A tryptophan beside the active-site cysteines is the landmark of this site on a bacterial thioredoxin. The binder is a nanobody, numbered sequentially along its chain rather than by an antibody scheme. All structures and binding outcomes here come from computation, and none has been measured.

Target: MAHAQKVPFQELIKQSDVPILIDFWAPWCGPCRAMAPVLQQIADRYRGQLKVLKINVDDNPAIANHYRIQSIPTLMLFEQGKVVMQQAGAVPYEALAERLKPFLKAAA

Starting nanobody: DVQLQESGGGLVQAGGSLRLSCAASGSTFSIKVMGWWRQAPGKEREFVARIINDDDILLADSVKGRFTISIDSAENTLALQMNRLKPEDTAVYYCFARDIRFYWGQGTQVTVSS

In silico complex, binder last:
């Protein structure tokens, strides 16, 4: 398996042709673990229209600090390097999908 | 709520040592992560170290080999042993703690003179 190239986080979110949903989380966080299947379902549903990435705040303290994360889980949707939606706390699939729809325009 | 109080800061000559402590009080039973950040004048806050469940340690590269982080889990008291201090270690050091929410102390000044 090829190792991912290290790209500065800011470049990663600016270079994407589709929105990026970032999950700020930690493994010991119960509500964060409850979000994992929700996020997998979102990723599967919107493949090609959305990228879903996870940032472990314990391993990436500088990124978490930059975006002033004050609780986990926190979801942030990025378009062209800018935060266009955020959600603190765990949320069911249906609620998250509804919040994402305005930003998930199929290439139609 | 969780309240954090740092202690142990002060003035020390380069090459010297200091030990910082942070006492957590309040609703501390859920705290999983404790650690230290620092901020030098005119600079952004910089990560120093964190410990998860008193055994999973991350240190910033700039302090590896010189700083040691530990926790007394029975008393929820965090320590930072700082050895071979350099003038660039001069900063306000902030204790932080976390469950799903992030808690911060008010900071303690460390000044390293040449």
């Amino acid at each position: 398996m090829a190792h991912a190239q290290k790209v500065p986080f800011q470049e990663l979110i600016k270079q994407s042709d589709v929105p990026i949903l970032i999950d700020f989380w930690a493994p010991w966080c119960g509500p964060c673990r409850a979000m994992a299947p929700v996020l997998q379902q979102i990723a599967d549903r919107y493949r090609g229209q959305l990228k879903v990435l996870k940032i472990n705040v314990d391993d990436n303290p500088a990124i978490a600090n930059h975006y002033r994360i004050q609780s986990i889980p926190t979801l942030m949707l990025f378009e062209q390097g800018k935060v266009v939606m955020q959600q603190a706390g765990a949320v069911p699939y249906e609620a998250l999908a509804e919040r994402l729809k305005p930003f998930l325009k199929a290439a139609a | 709520d969780v309240q954090l109080q740092e202690s142990g800061g002060g003035l020390v000559q380069a090459g010297g040592s200091l030990r910082l402590s942070c006492a957590a009080s309040g609703s501390t039973f859920s705290i999983k992560v404790m650690g230290w950040w620092r901020q030098a004048p005119g600079k952004e806050r910089e990560f120093v170290a964190r410990i998860i469940n008193d055994d999973d340690i991350l240190l910033a590269d700039s302090v590896k080999g010189r700083f040691t982080i530990s926790i007394d889990s029975a008393e929820n008291t965090l320590a930072l042993q700082m050895n071979r201090l350099k003038p660039e270690d001069t900063a306000v050091y902030y204790c932080f703690a976390r469950d799903i929410r992030f808690y911060w102390g008010q900071g303690t000044q460390v000044t390293v003179s040449s």

That tryptophan, target Trp28, touches the binder's CDR1 and CDR3 loops. CDR2 meets target Asp58, Asp59 and Pro61, while CDR3 forms backbone hydrogen bonds with target Gln70 and Ile72. Every change is made in the binder, on the parent sequence, meaning the best design so far.

## Trial 1: Positions 50, 58 and 98

The changes are Arg50Ser + Leu58His + Arg98Lys. In CDR2, Arg50 hydrogen-bonds to the backbone of target Asp58 and forms a salt bridge with Asp59, while Leu58 rests on target Pro61. Arg98 in CDR3 touches target Trp28 and pairs with Asp58.

Predicted affinity decreases sharply, and no reliable complex emerges. Serine probably cannot replace arginine's reach and charge, but any of the three changes could contribute.

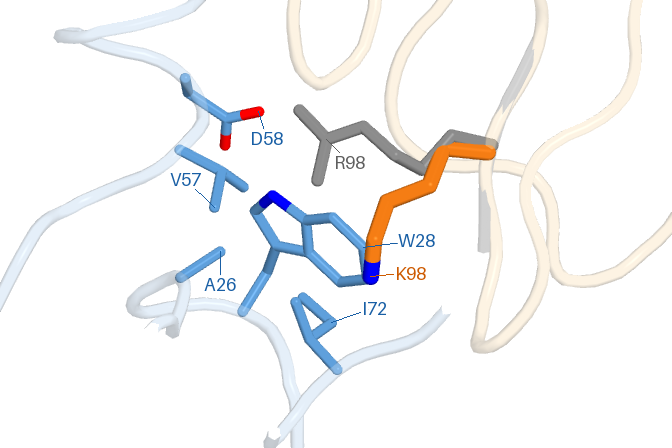
Arg98Lys overlaid on the parent's pose near target Trp28 and Asp58, with the old side chain gray, the new one orange and target residues blue. Throughout, dashed lines are the polar contacts of just the one model drawn; the discussion ignores those that don't recur across predictions.

## Trial 2: Position 100

Ile100Thr alters a CDR3 residue that lies against target Ile72 and shares a backbone hydrogen bond with it. Predicted affinity holds steady. Threonine keeps both interactions and also touches target Pro31. A similarly branched side chain seems enough here, even a polar one.

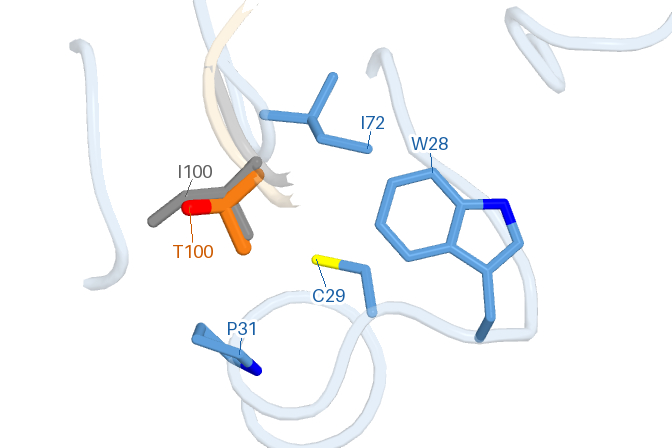
Ile100Thr with target Pro31 and Ile72.

## Trial 3: Position 32

Lys32Trp replaces a CDR1 lysine lying against target Trp28. The result is a decrease in predicted affinity. The new tryptophan finds no stable contact with the target. Lysine's flexible, charged chain may suit an aromatic face better than a second bulky ring does.

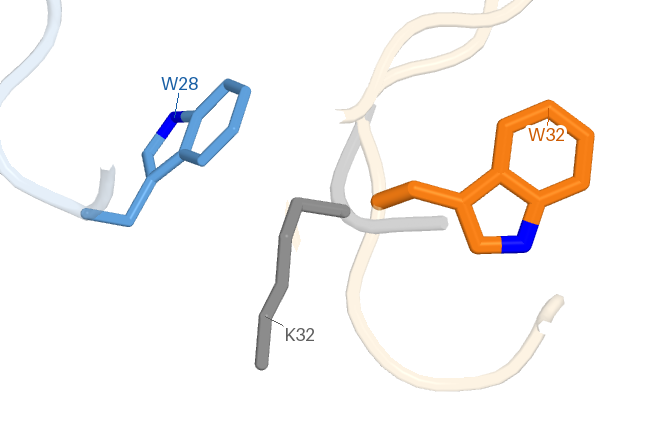
Lys32Trp beside target Trp28.

## Trial 4: Position 52

Ile52Arg changes a CDR2 residue resting against target Asp58. Predicted affinity decreases. Arginine keeps that contact and adds a salt bridge, so the contacts do not explain the loss. One possibility is crowding of positive charge, since binder Arg50 and Arg98 already engage this aspartate.

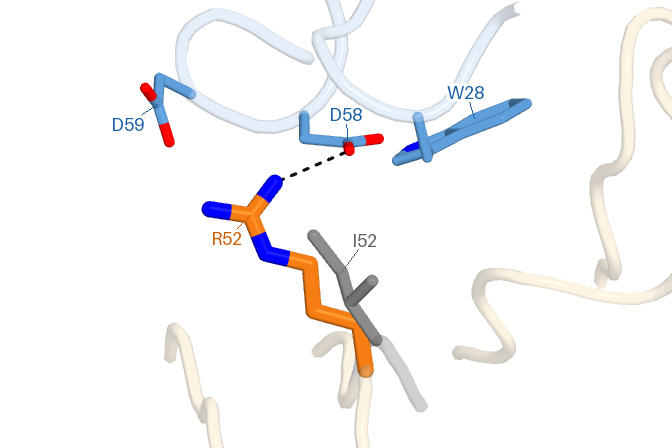
Ile52Arg with target Asp58 and Asp59.

## Trial 5: Position 99

Asp99Asn removes the charge from a CDR3 residue that only grazes target Trp28 and Ile72. Predicted affinity is essentially unchanged. Asparagine stays just as peripheral, although binder Arg98 gains a hydrogen bond to the backbone of target Val57. The negative charge appears dispensable, and the parent sequence is retained.

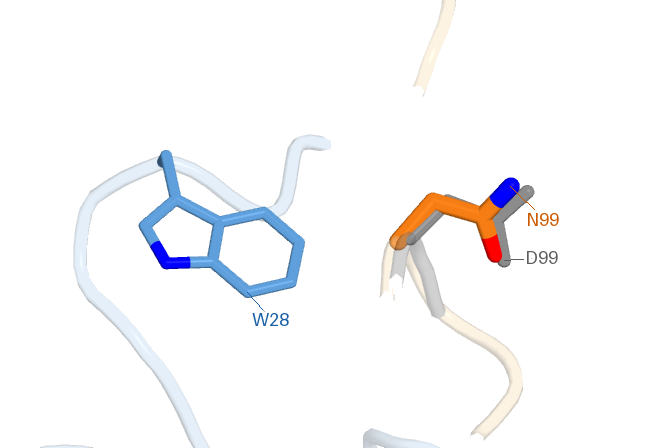
Asp99Asn near target Trp28.

## Trial 6: Positions 98, 99 and 102

Arg98Leu + Asp99Phe + Phe102His all fall in CDR3. Arg98 contacts target Trp28 and Asp58, and Asp99 is marginal. Phe102 lies along target Ile69, Gln70 and Ser71, with a backbone hydrogen bond to Gln70.

A large decrease in predicted affinity follows, with no dependable binding geometry. Leucine cannot form a salt bridge and histidine is more polar than phenylalanine, so several causes are plausible.

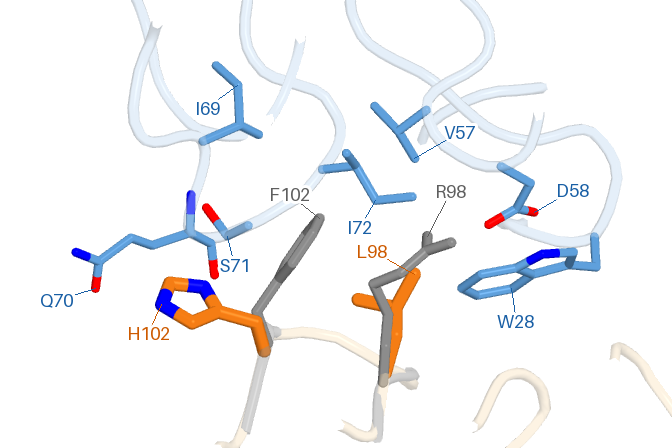
Phe102His + Arg98Leu overlaid on the parent's pose near target Trp28, Asp58 and Gln70.

## Trial 7: Positions 58, 98 and 100

This trial combines Leu58Phe + Arg98His + Ile100Val. Leu58 touches target Pro61, Arg98 spans target Trp28 and Asp58, and Ile100 sits against target Ile72.

Predicted affinity increases, and this becomes the parent sequence. Phe58 stays on Pro61, while His98 keeps the Trp28 contact and trades the salt bridge for a hydrogen bond to Asp58. Val100 retains the backbone bond to Ile72 but now leans on target Pro31, and binder Phe102 loses contact with target Ile69. Histidine's compact polar ring may suit both its neighbors, though no single change can be credited.

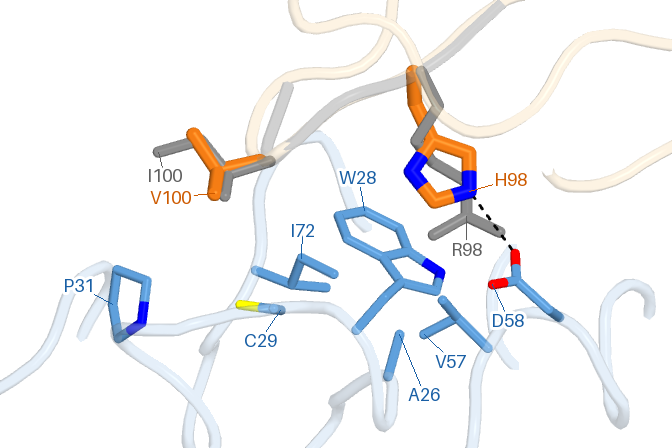
Ile100Val + Arg98His with target Trp28, Pro31, Asp58 and Ile72.

## Trial 8: Position 101

Arg101Phe replaces a CDR3 residue that merely brushes target Gln70 and Ser71. Predicted affinity decreases steeply, and the complex becomes uncertain. So little contact cannot explain the loss. Arginine may instead support the loop's shape or suit a position exposed to water.

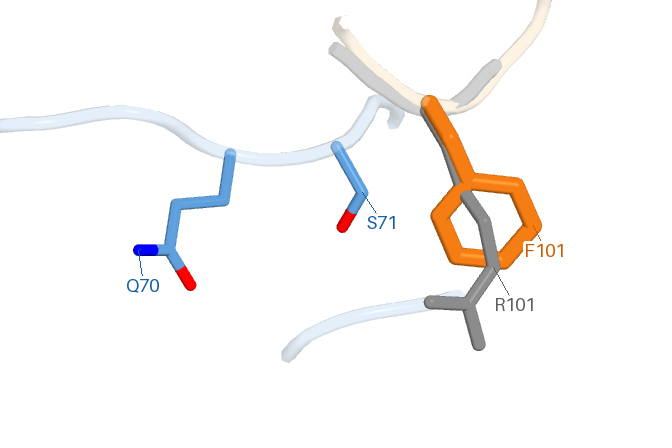
Arg101Phe near target Gln70 and Ser71.

## Trial 9: Positions 99, 100 and 102

In Asp99Ser + Val100Tyr + Phe102Gln, the peripheral Asp99 changes along with two contact residues. Val100 touches target Pro31 and bonds to the Ile72 backbone, and Phe102 covers target Gln70 and Ser71.

The decrease in predicted affinity is large, leaving no trustworthy arrangement. Tyrosine may be too bulky to let the backbones pair, and glutamine gives up a nonpolar ring, but their effects cannot be separated.

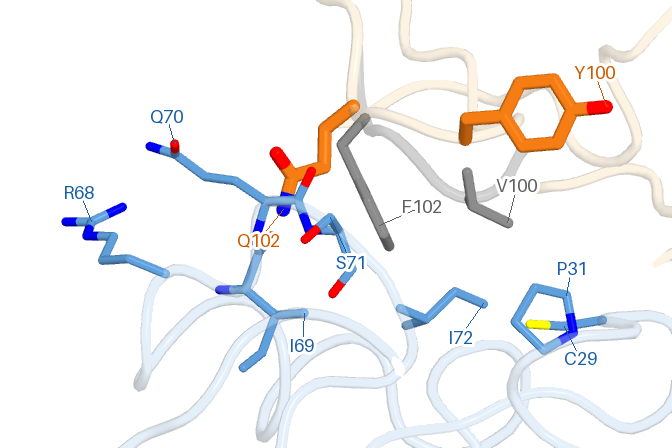
Phe102Gln + Val100Tyr overlaid on the parent's pose near target Pro31, Gln70 and Ile72.

## Trial 10: Position 32

Lys32Leu returns to the lysine on target Trp28. Predicted affinity decreases greatly, and the binder has no convincing placement. Both leucine and tryptophan fare worse here, suggesting that lysine offers more than hydrophobic surface, perhaps its charge or flexibility.

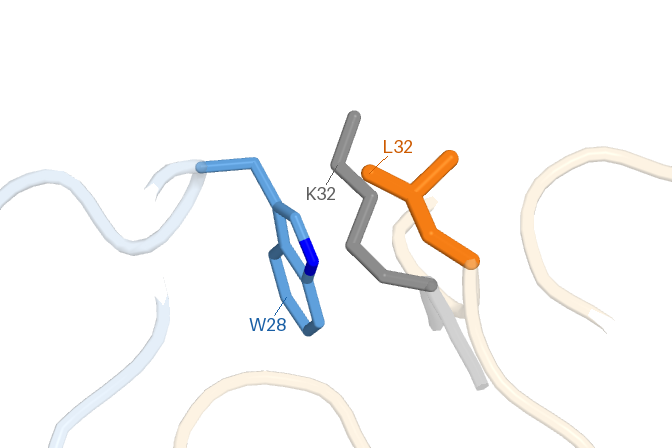
Lys32Leu beside target Trp28.

## Trial 11: Position 98

His98Tyr changes the ring that touches target Trp28 and hydrogen-bonds to Asp58. This brings a steep decrease in predicted affinity, with no reliable complex. Tyrosine can also donate a hydrogen bond, but its long, rigid side chain may not fit where compact histidine and flexible arginine do.

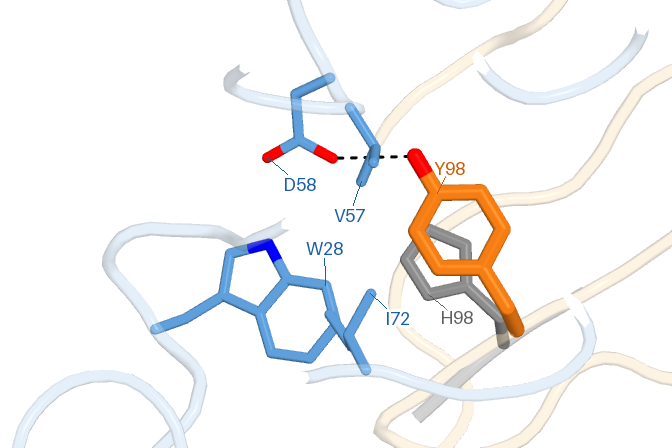
His98Tyr with target Trp28 and Asp58.

## Trial 12: Positions 52, 99 and 101

Ile52Asn + Asp99Tyr + Arg101Ser alters one residue resting on target Asp58 and two at the interface's edge. Predicted affinity decreases markedly, and the binding mode is unresolved. Lost nonpolar packing at 52 or a reshaped CDR3 could be responsible.

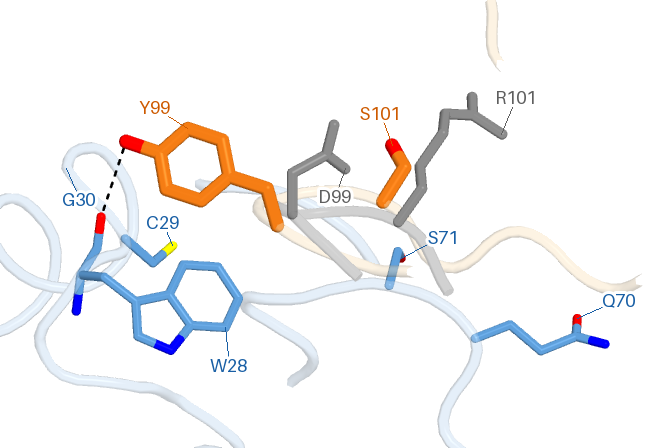
Asp99Tyr + Arg101Ser near target Trp28, Gln70 and Ser71.

## Trial 13: Positions 50, 101 and 102

The changes are Arg50Tyr + Arg101Asn + Phe102Met. Arg50 engages target Asp58 and Asp59, Arg101 skims target Gln70 and Ser71, and Phe102 lies against that same pair.

There is a large decrease in predicted affinity and no credible complex. Losing the Asp59 salt bridge is a plausible cause, although the two CDR3 changes may matter as much.

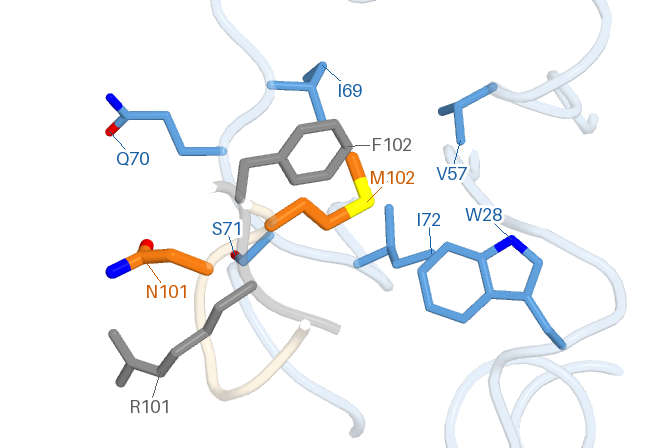
Phe102Met + Arg101Asn near target Gln70 and Ser71.

## Trial 14: Positions 100, 101 and 102

Val100Glu + Arg101Leu + Phe102Ser rewrites the stretch that runs along target Gln70 to Ile72, bonding to its backbone at both ends. Predicted affinity decreases sharply, and no clear placement remains. Backbone bonds probably depend on side chains holding the loop in position, and this variant both removes a ring and brings charge toward nonpolar target Pro31.

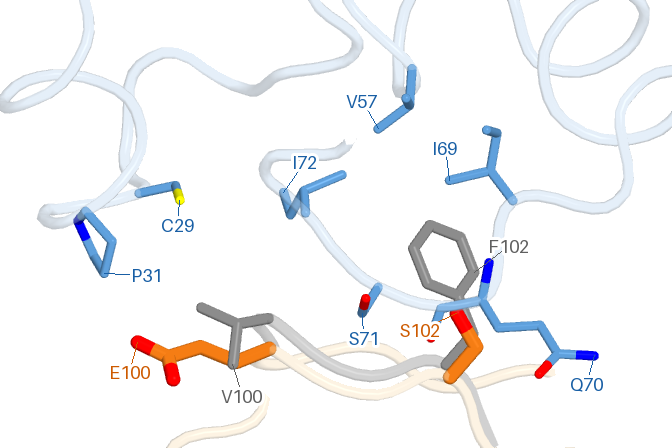
Phe102Ser + Val100Glu overlaid on the parent's pose near target Pro31, Gln70 and Ile72.

## Trial 15: Positions 33, 100 and 102

Val33Met + Val100Leu + Phe102Ser changes a CDR1 contact with target Trp28 and the CDR3 contacts with target Pro31, Gln70 and Ser71. Predicted affinity shows a large decrease, without a dependable complex. Larger replacements for the valines may crowd the interface, while serine offers little packing surface. None of these effects is isolated.

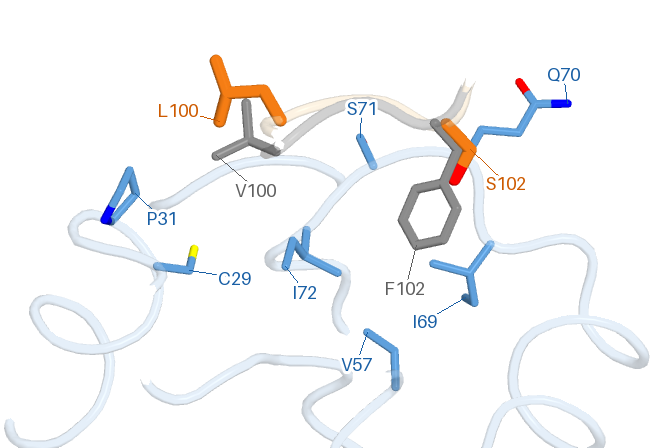
Val100Leu + Phe102Ser overlaid on the parent's pose near target Pro31, Gln70 and Ser71.

## Trial 16: Positions 52, 99 and 102

With Ile52Val + Asp99Ser + Phe102Arg, the affected residues are Ile52 on target Asp58, the peripheral Asp99, and Phe102 on target Gln70 and Ser71. Predicted affinity decreases heavily, and the docking is uncertain. Exchanging a nonpolar ring for a charge is the most drastic change chemically, which makes it a suspect but does not establish the cause.

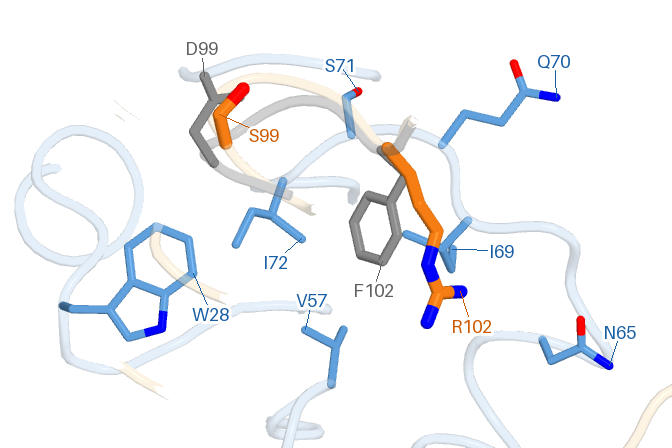
Phe102Arg + Asp99Ser overlaid on the parent's pose near target Trp28, Gln70 and Ser71.

## Trial 17: Positions 50, 98 and 101

Arg50Asp + His98Trp + Arg101Trp replaces two hydrogen-bond partners of target Asp58 and the arginine skirting target Gln70 and Ser71. A steep decrease in predicted affinity results, with no reliable structure for the pair. Aspartate at 50 would likely repel the target's aspartates, and either tryptophan could crowd CDR3.

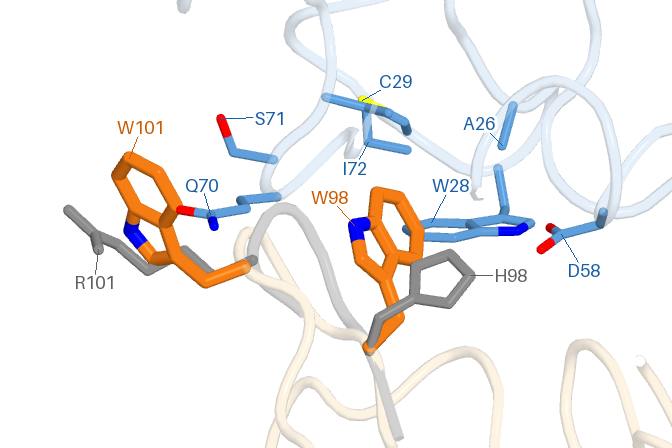
His98Trp + Arg101Trp overlaid on the parent's pose near target Trp28, Asp58 and Gln70.

## Trial 18: Position 58

Phe58Met changes the CDR2 residue resting on target Pro61. Predicted affinity increases, and the change is kept. Methionine remains on Pro61, while binder Arg50 stops packing against target Asp58 but keeps its hydrogen bond and salt bridge. The contacts do not explain the gain, though a flexible nonpolar chain may fit the proline more comfortably.

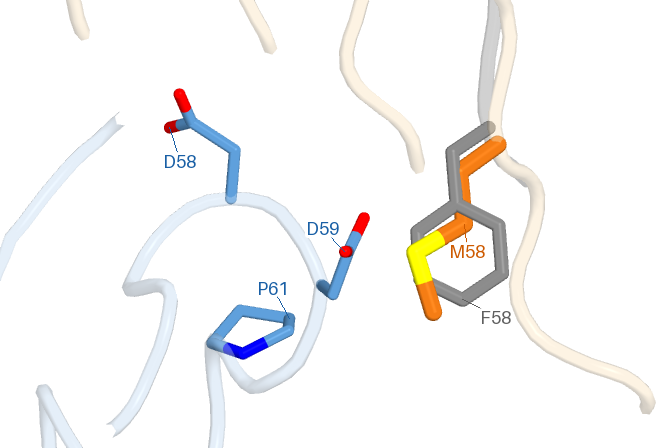
Phe58Met with target Asp58, Asp59 and Pro61.

## What the target favors

The best design carries Leu58Met + Arg98His + Ile100Val relative to the start. Its predicted affinity is far higher, and its interface is modelled with confidence.

Final nanobody: DVQLQESGGGLVQAGGSLRLSCAASGSTFSIKVMGWWRQAPGKEREFVARIINDDDIMLADSVKGRFTISIDSAENTLALQMNRLKPEDTAVYYCFAHDVRFYWGQGTQVTVSS

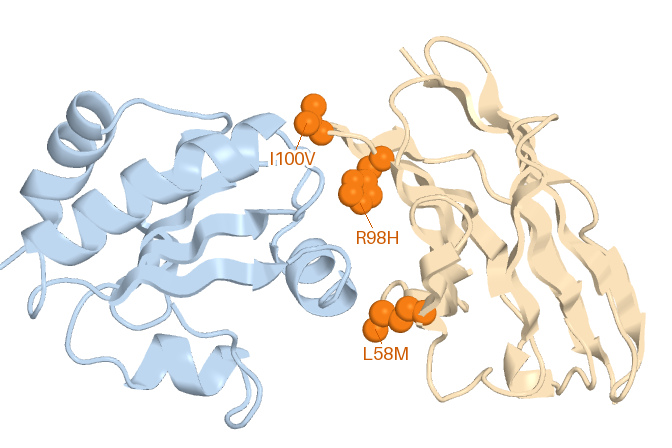
The final complex, with the target pale blue, the binder pale orange and side chains that differ from the start as orange spheres.

Around target Trp28, the predictions favor binder Lys32 and a compact His98 that also hydrogen-bonds to target Asp58, with Val33 alongside. At the target's two aspartates, they favor Ile52 over arginine, while Arg50 supplies the salt bridge to Asp59. Target Pro61 suits a nonpolar partner at binder position 58, with methionine the best tried. Framework Trp37 and Phe47 also touch that proline but are never varied.

In CDR3, the favored designs keep a branched residue such as valine at 100, against target Ile72, and Phe102, which finally contacts target Val57, Gln70 and Ser71. Both form backbone hydrogen bonds. The case for Arg50, Val33 and Phe102 is less direct, because they change only in combinations.

The predictions argue against leucine or tryptophan at 32, arginine at 52, tyrosine at 98 and phenylalanine at 101, even though Arg101 scarcely meets the target.